A leucine near the end of a helix lay at the heart of the site, with three binder side chains gathered against it. It belonged to the target, the HTH-type transcriptional regulator KmtR from Thiomonas sp., and the binder was a nanobody of 117 residues.

Target sequence: MVAEETIELLRAMANRRRLILLSLLLDGEHNVSALQALSGHTQACVSQHLAVMRKARLVAAQRRGHSVVYRLQPQVAGAVRELLGACLAPT

Starting nanobody: QVQLQESGGGLVQPGGSLRLSCAASGFTGGTPPMRWYRQAPGEEREFVAFITLSLGITNYADSVKGRFTISRDNGKNTLYLQMNSLKPEDTAVYFCVAVDRSQNISWGQGTQVTVSS

Predicted starting complex, target first:
Amino acid sequence: MVAEETIELLRAMANRRRLILLSLLLDGEHNVSALQALSGHTQACVSQHLAVMRKARLVAAQRRGHSVVYRLQPQVAGAVRELLGACLAPT
Amino acid sequence: QVQLQESGGGLVQPGGSLRLSCAASGFTGGTPPMRWYRQAPGEEREFVAFITLSLGITNYADSVKGRFTISRDNGKNTLYLQMNSLKPEDTAVYFCVAVDRSQNISWGQGTQVTVSS
């Protein structure tokens, strides 16, 4: 009925800091340094949460020169936008 | 290449209010993601607040929650910070930061906020 990968994706979203990072990634792809600057969290914190979301296939990493950028997986970006818009955006 | 200009700082008494502005220019494409930081003398820069571009999702440092309000005017590429119920510990230089499409991080020169009797 509900695929296990869907459950894992929802679990990866169920975290305050990961929801913040997802909201930033809706604005565009970013490397870890940019996500640090934009979120105010440490590099270790940002990297840890990105790893959780990458494993759950919520985000993807891509090498660009000497750095790695993260983006929302295209197949879930619409759903993430709708969820965050419904739950976190100001009314 | 993004250029940031903060304004609106000053000297206020405890309990007072100020509204900071950060104007962004020199970018290509749409408005870049922007945030507020502050730095008190002898301390590291501290995150204050952000608001996301597409959904307007806000986040605040715990120390300013309920007292500060971030907003923006996309038509003017300007980020605002309304600071109410100011305390001496809010004394700092306030910076905005932006990230361009090439992942370059740009900081403004800052605006001084001093909360003192």

All structures and binding changes here were computed, and none was confirmed by measurement. Numbering runs sequentially along each chain, not by an antibody scheme, and every mutation was in the binder.

The first variant, I57F, replaced a CDR2 isoleucine that rested on the target's Ser23 and Leu88. It was predicted to perform worse than the starting design. No reliable bound structure emerged, so contacts could not explain the loss.

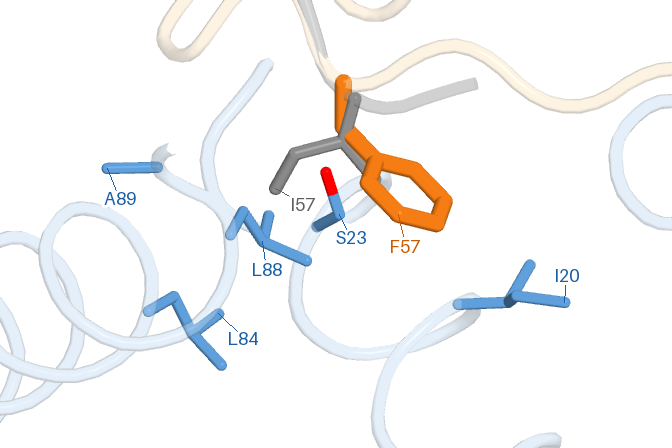
I57F near the target's Ser23 and Leu88, with the old side chain gray, the new one orange and target residues blue. Here and below, any dashes link polar atoms that lie close in one sampled model; only those that persist from model to model count as bonds in the text.

T52I, L53V and S54T changed a stretch of CDR2 in which Thr52 touched the target's Ser23, and Leu53 and Ser54 made backbone hydrogen bonds to its Asp27. Ser54 also bonded to the target's Arg81. The change was predicted to hurt binding greatly. The complex could not be modelled with confidence, though three consecutive beta-branched residues may have strained the loop.

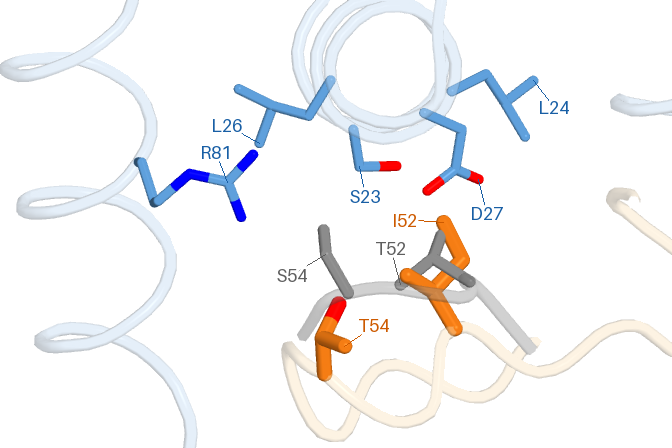
T52I and S54T beside the target's Ser23, Asp27 and Arg81.

F50Y and T52V altered CDR2's Phe50, which lay against the target's Ile20, Leu24 and Ser39, and Thr52, which met its Ser23. This variant was a worse predicted binder than the starting design. Tyr50 gained a hydrogen bond to Ser23 but lost Ser39, while Val52 still touched Ser23. An added hydrogen bond was apparently not enough, and either mutation could have been responsible.

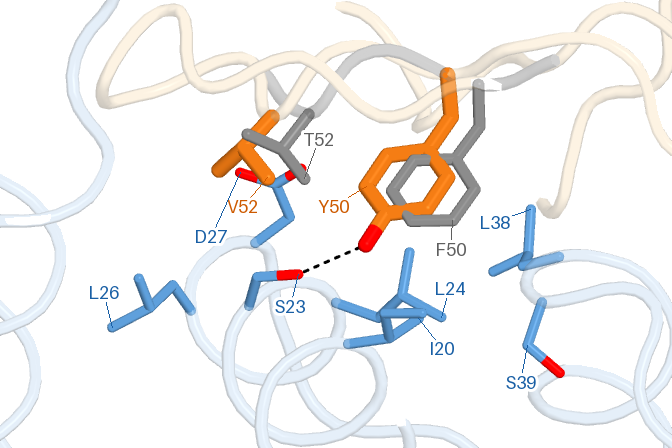
F50Y and T52V with the target's Ile20, Ser23, Leu24 and Ser39.

R35Q came with I105V. In CDR1, Arg35 had touched the target's Leu38 and bonded to its backbone, and in CDR3, Ile105 had touched the target's Ser33 and Ala37. The prediction was strongly favorable, making this the best design so far. Gln35 bonded to the backbones of both Ala37 and Leu38, and Val105 kept only Ala37. Backbone groups at a helix end often lack partners, and a neutral amide may have suited them better than a long, charged arginine, though neither mutation was tested alone.

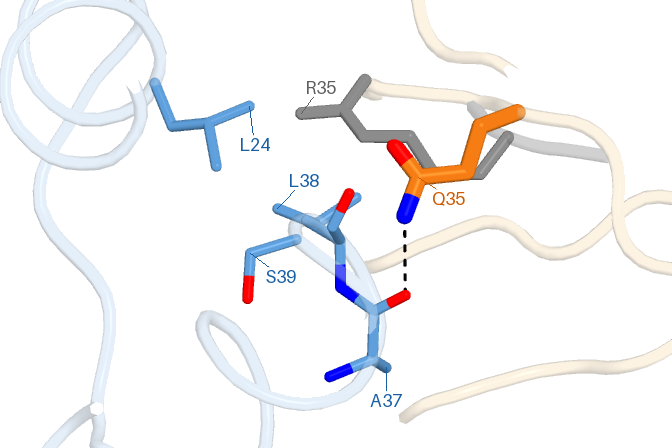
R35Q beside the target's Ala37, Leu38 and Ser39.

On that background, T52I and I57V replaced two residues touching the target's Ser23, with Ile57 also reaching its Leu88 and Ala89. Binding was expected to be far looser. Ile52 added the target's Leu24, Val57 kept only Leu88, and the binder's Phe50, Leu53 and Leu55 each lost some packing. Extra bulk at position 52 may have displaced its neighbours.

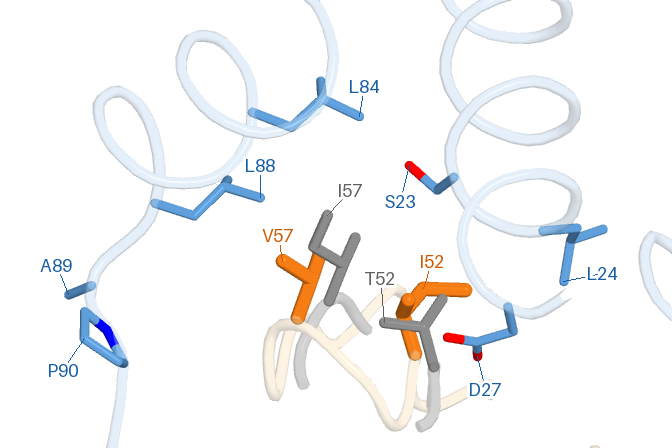
I57V and T52I with the target's Ser23, Leu24 and Leu88.

Q35N shortened the amide that bonded to the target's backbone at Ala37 and Leu38. The variant was predicted to perform better than the best design so far and took its place. Asn35 kept both bonds and the packing on Leu38, although the binder's Tyr37 lost a bond to the target's Gly40 backbone. The contacts did not explain the gain, but a shorter side chain may have given up less freedom on binding.

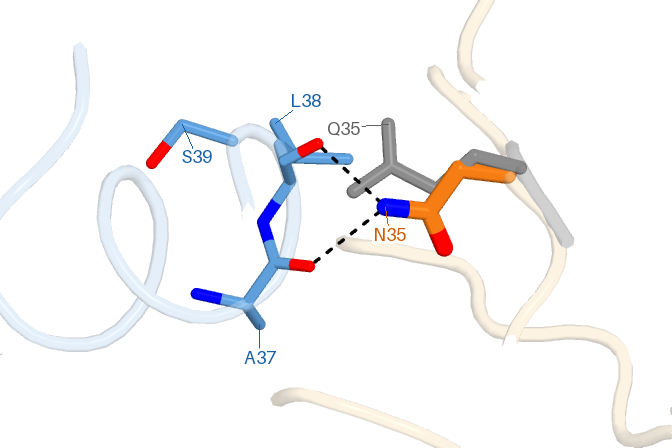
Q35N beside the target's Ala37, Leu38 and Ser39.

N35G removed that amide, alongside N59M and V99L. Asn59 had bonded to the target's Arg16 and touched its Ile20, while Val99 sat on its Ala34 and Leu38. The change hurt predicted binding badly. Met59 and Leu99 reached additional target residues, but Gly35 made no lasting contact, the Arg16 bond disappeared, and the binder's Phe50 left Ile20 and Ser39 of the target. The new packing probably could not repay those losses.

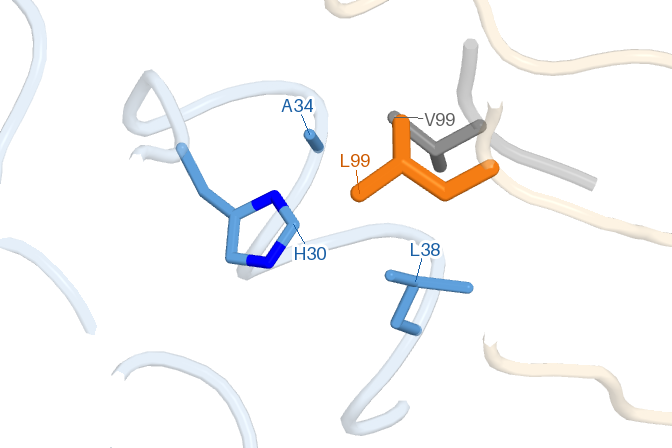
V99L with the target's His30, Ala34 and Leu38.

F50Y, V97I and V99E changed the ring on the target's Ile20, Leu24 and Ser39, a valine that grazed its Ala37, and the valine on its Ala34 and Leu38. The variant was modelled as a worse binder than the best design so far. Tyr50 bonded to the target's Ser23, Glu99 bonded to its His30, and Ile97 settled against Ala37. However, the binder's Gln103 lost its bonds to the target's backbone at Glu29 and Asn31, so the new interactions may have come at the expense of better ones.

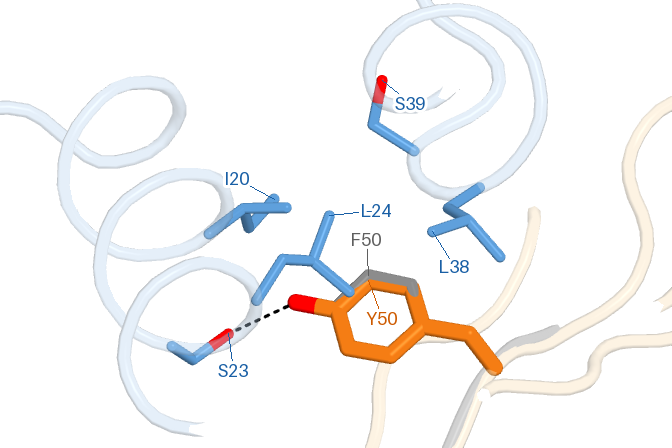
F50Y among the target's Ile20, Ser23 and Leu24.

N35Q, T52S and S102R were tried together. Asn35 had bonded to the target's Ala37 and Leu38 backbones, Thr52 had touched its Ser23 and Leu24, and Ser102 had no stable contact. The computed effect was favorable, and all three were carried forward. Gln35 now only rested on Leu38, Ser52 touched only Ser23, and Arg102 found no steady partner. Elsewhere, the binder's Phe47 gained Leu38 and its Gln103 bonded to the target's His30. The smaller serine may have let the interface settle differently, but this variant could not assign credit.

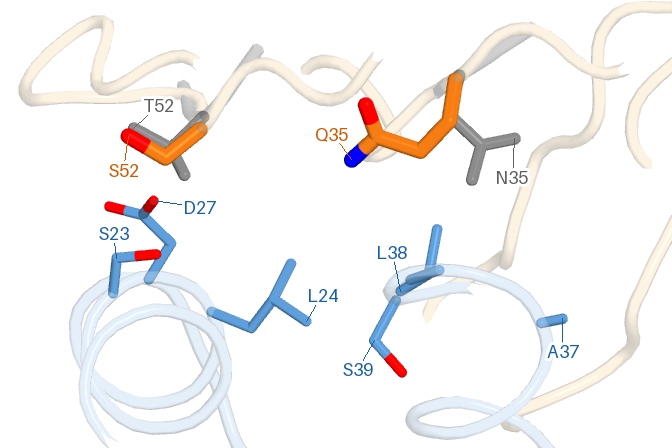
N35Q and T52S with the target's Ser23, Leu24, Ala37 and Leu38.

F50H, S52N and I57F replaced CDR2 residues that touched, respectively, the target's Ile20 and Leu24, its Ser23, and its Leu84 and Leu88. The variant was predicted to perform worse than the best design so far. His50 and Asn52 both bonded to Ser23, and Phe57 spread onto Ile20 and Ser23. Despite the added contacts, burying more polar and bulky groups may have been costly.

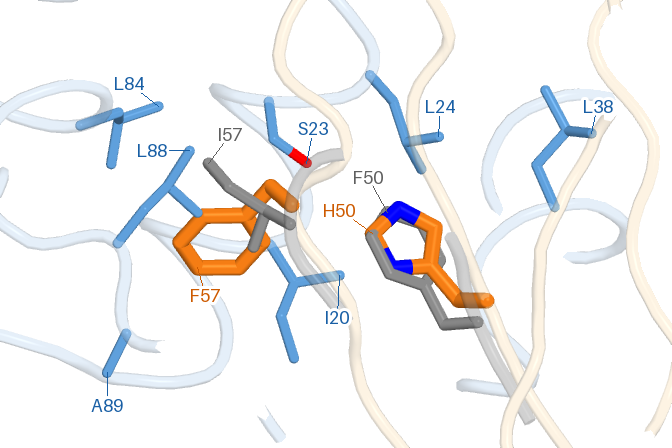
I57F and F50H with the target's Ile20, Ser23, Leu24 and Leu88.

F50N and Q103H replaced the ring on the target's Ile20 and Leu24 and the glutamine bonded to its Glu29, His30 and Asn31. The change was predicted to hurt binding severely. Asn50 scarcely reached the target, while His103 lay against its His30, Asn31 and Val69 without hydrogen bonds. Two separate anchors had probably weakened at once.

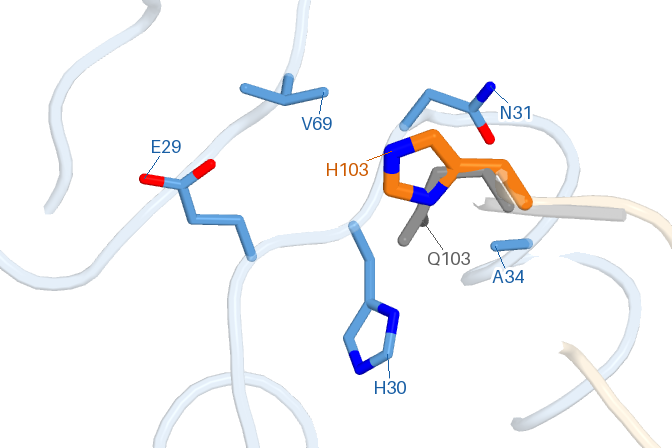
Q103H beside the target's Glu29, His30, Asn31 and Val69.

Q35M, F50A and V97F changed the residues on the target's Leu38, on its Ile20 and Leu24, and at the edge of its Ala37. This was a far worse predicted binder than the best design so far. Met35 and Phe97 both pressed on Ala37, the binder's Tyr37 lost its packing there, and Ala50 only brushed Leu38. Added bulk around Ala37 seemingly could not replace the missing ring.

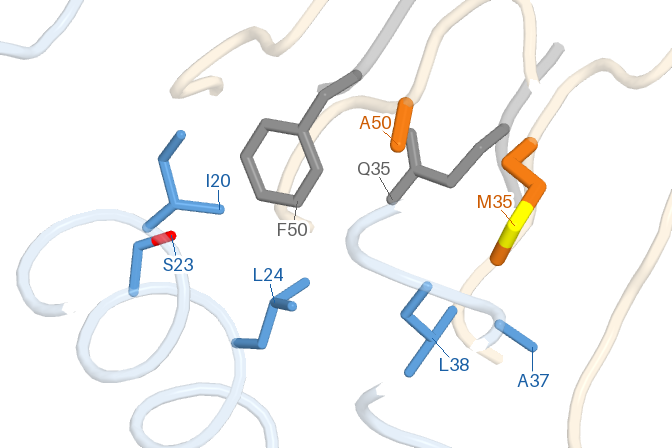
Q35M and F50A with the target's Ile20, Leu24, Ala37 and Leu38.

P33H, I57N and V99I altered Pro33 on the target's Leu38, Ile57 on its Leu84 and Leu88, and Val99 on its Ala34 and Leu38. The prediction was strongly unfavorable. With no trustworthy bound structure, crowding around Leu38 and a polar group facing two leucines remained only possible causes.

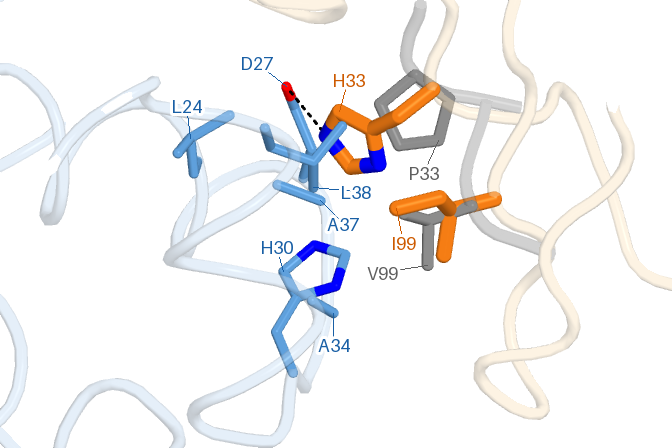
P33H and V99I near the target's Ala34 and Leu38.

F50V alone shrank the side chain on the target's Ile20 and Leu24. Binding was expected to be looser than for the best design so far. Val50 only skimmed those residues, and the binder's Phe47 lost the target's Leu38. Since valine is also nonpolar, this position probably needed reach as well as hydrophobicity.

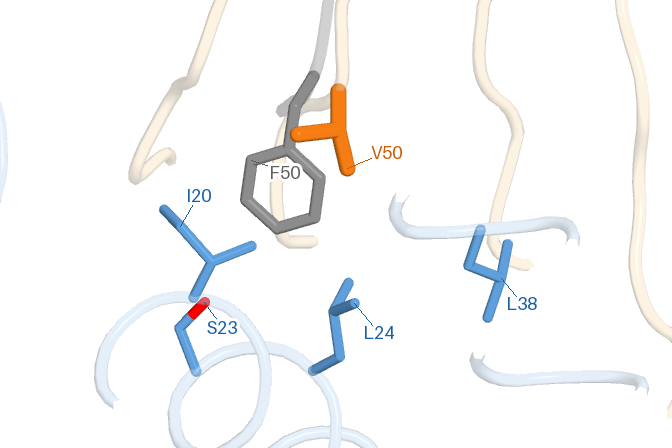
F50V with the target's Ile20, Leu24 and Leu38.

S52T restored a methyl group to the residue touching the target's Ser23. The variant was predicted to perform worse than the best design so far. Thr52 added the target's Leu24, but the binder's Phe47 again lost the target's Leu38. This isolated a preference for serine and suggested that space was tight, consistent with the losses in variants carrying isoleucine, valine or asparagine here.

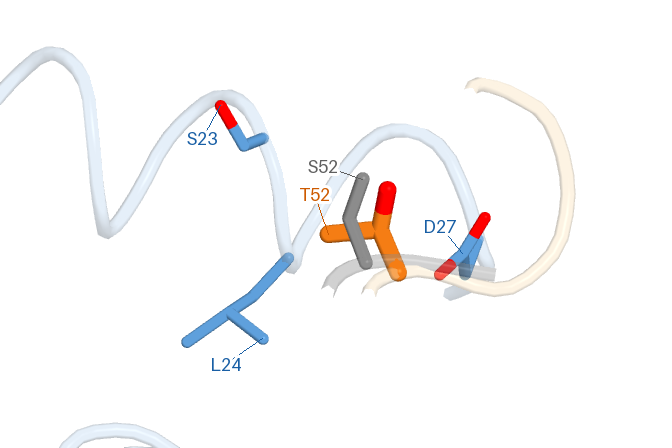
S52T beside the target's Ser23, Leu24 and Asp27.

F50A and Q103M replaced the ring on the target's Ile20 and Leu24 and the amide bonded to its loop from Glu29 to Asn31. The change hurt predicted binding. Ala50 hardly met the target, and Met103 lay along the loop without hydrogen bonds. The binder's Gln35 and Tyr37 gained bonds to the target's backbone, which apparently did not compensate.

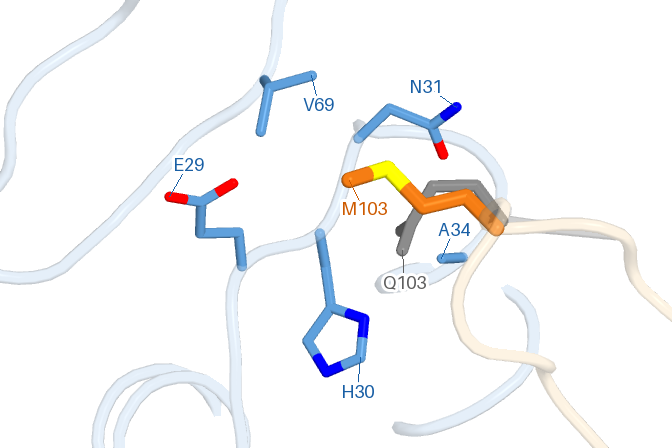
Q103M beside the target's Glu29, His30, Asn31 and Val69.

The best design overall was the ninth variant, which differed from the start by R35Q, T52S, S102R and I105V. It was predicted to bind far better than the starting nanobody, and its interface was modelled with confidence.

Final sequence: QVQLQESGGGLVQPGGSLRLSCAASGFTGGTPPMQWYRQAPGEEREFVAFISLSLGITNYADSVKGRFTISRDNGKNTLYLQMNSLKPEDTAVYFCVAVDRRQNVSWGQGTQVTVSS

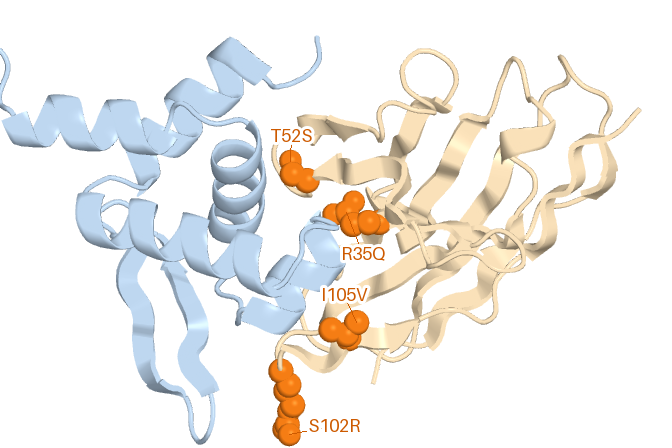
The whole final complex, with the target pale blue, the binder pale orange and side chains that differ from the start as orange spheres.

For this target, the predictions favored phenylalanine at binder position 50, covering the target's Ile20 and Leu24, and a small serine at 52 beside its Ser23. They favored a neutral amide at 35 against the target's Leu38, where asparagine beat glutamine in the only direct comparison, although the final design carried glutamine. The contributions of the binder's Arg102 and Val105 were never isolated.

The favored designs also kept Leu53 and Ser54 bonded to the target's Asp27, Tyr37 to its Ala37 backbone, and Gln103 to the loop around its His30. Nonpolar Pro33 and Val99 covered the target's Leu38, and Ile57 met its Leu88. The predictions argued against smaller or more polar residues at 50, larger ones at 52, phenylalanine at 57, and loss of the amides at 35 and 103, though much of that evidence came from combined mutations.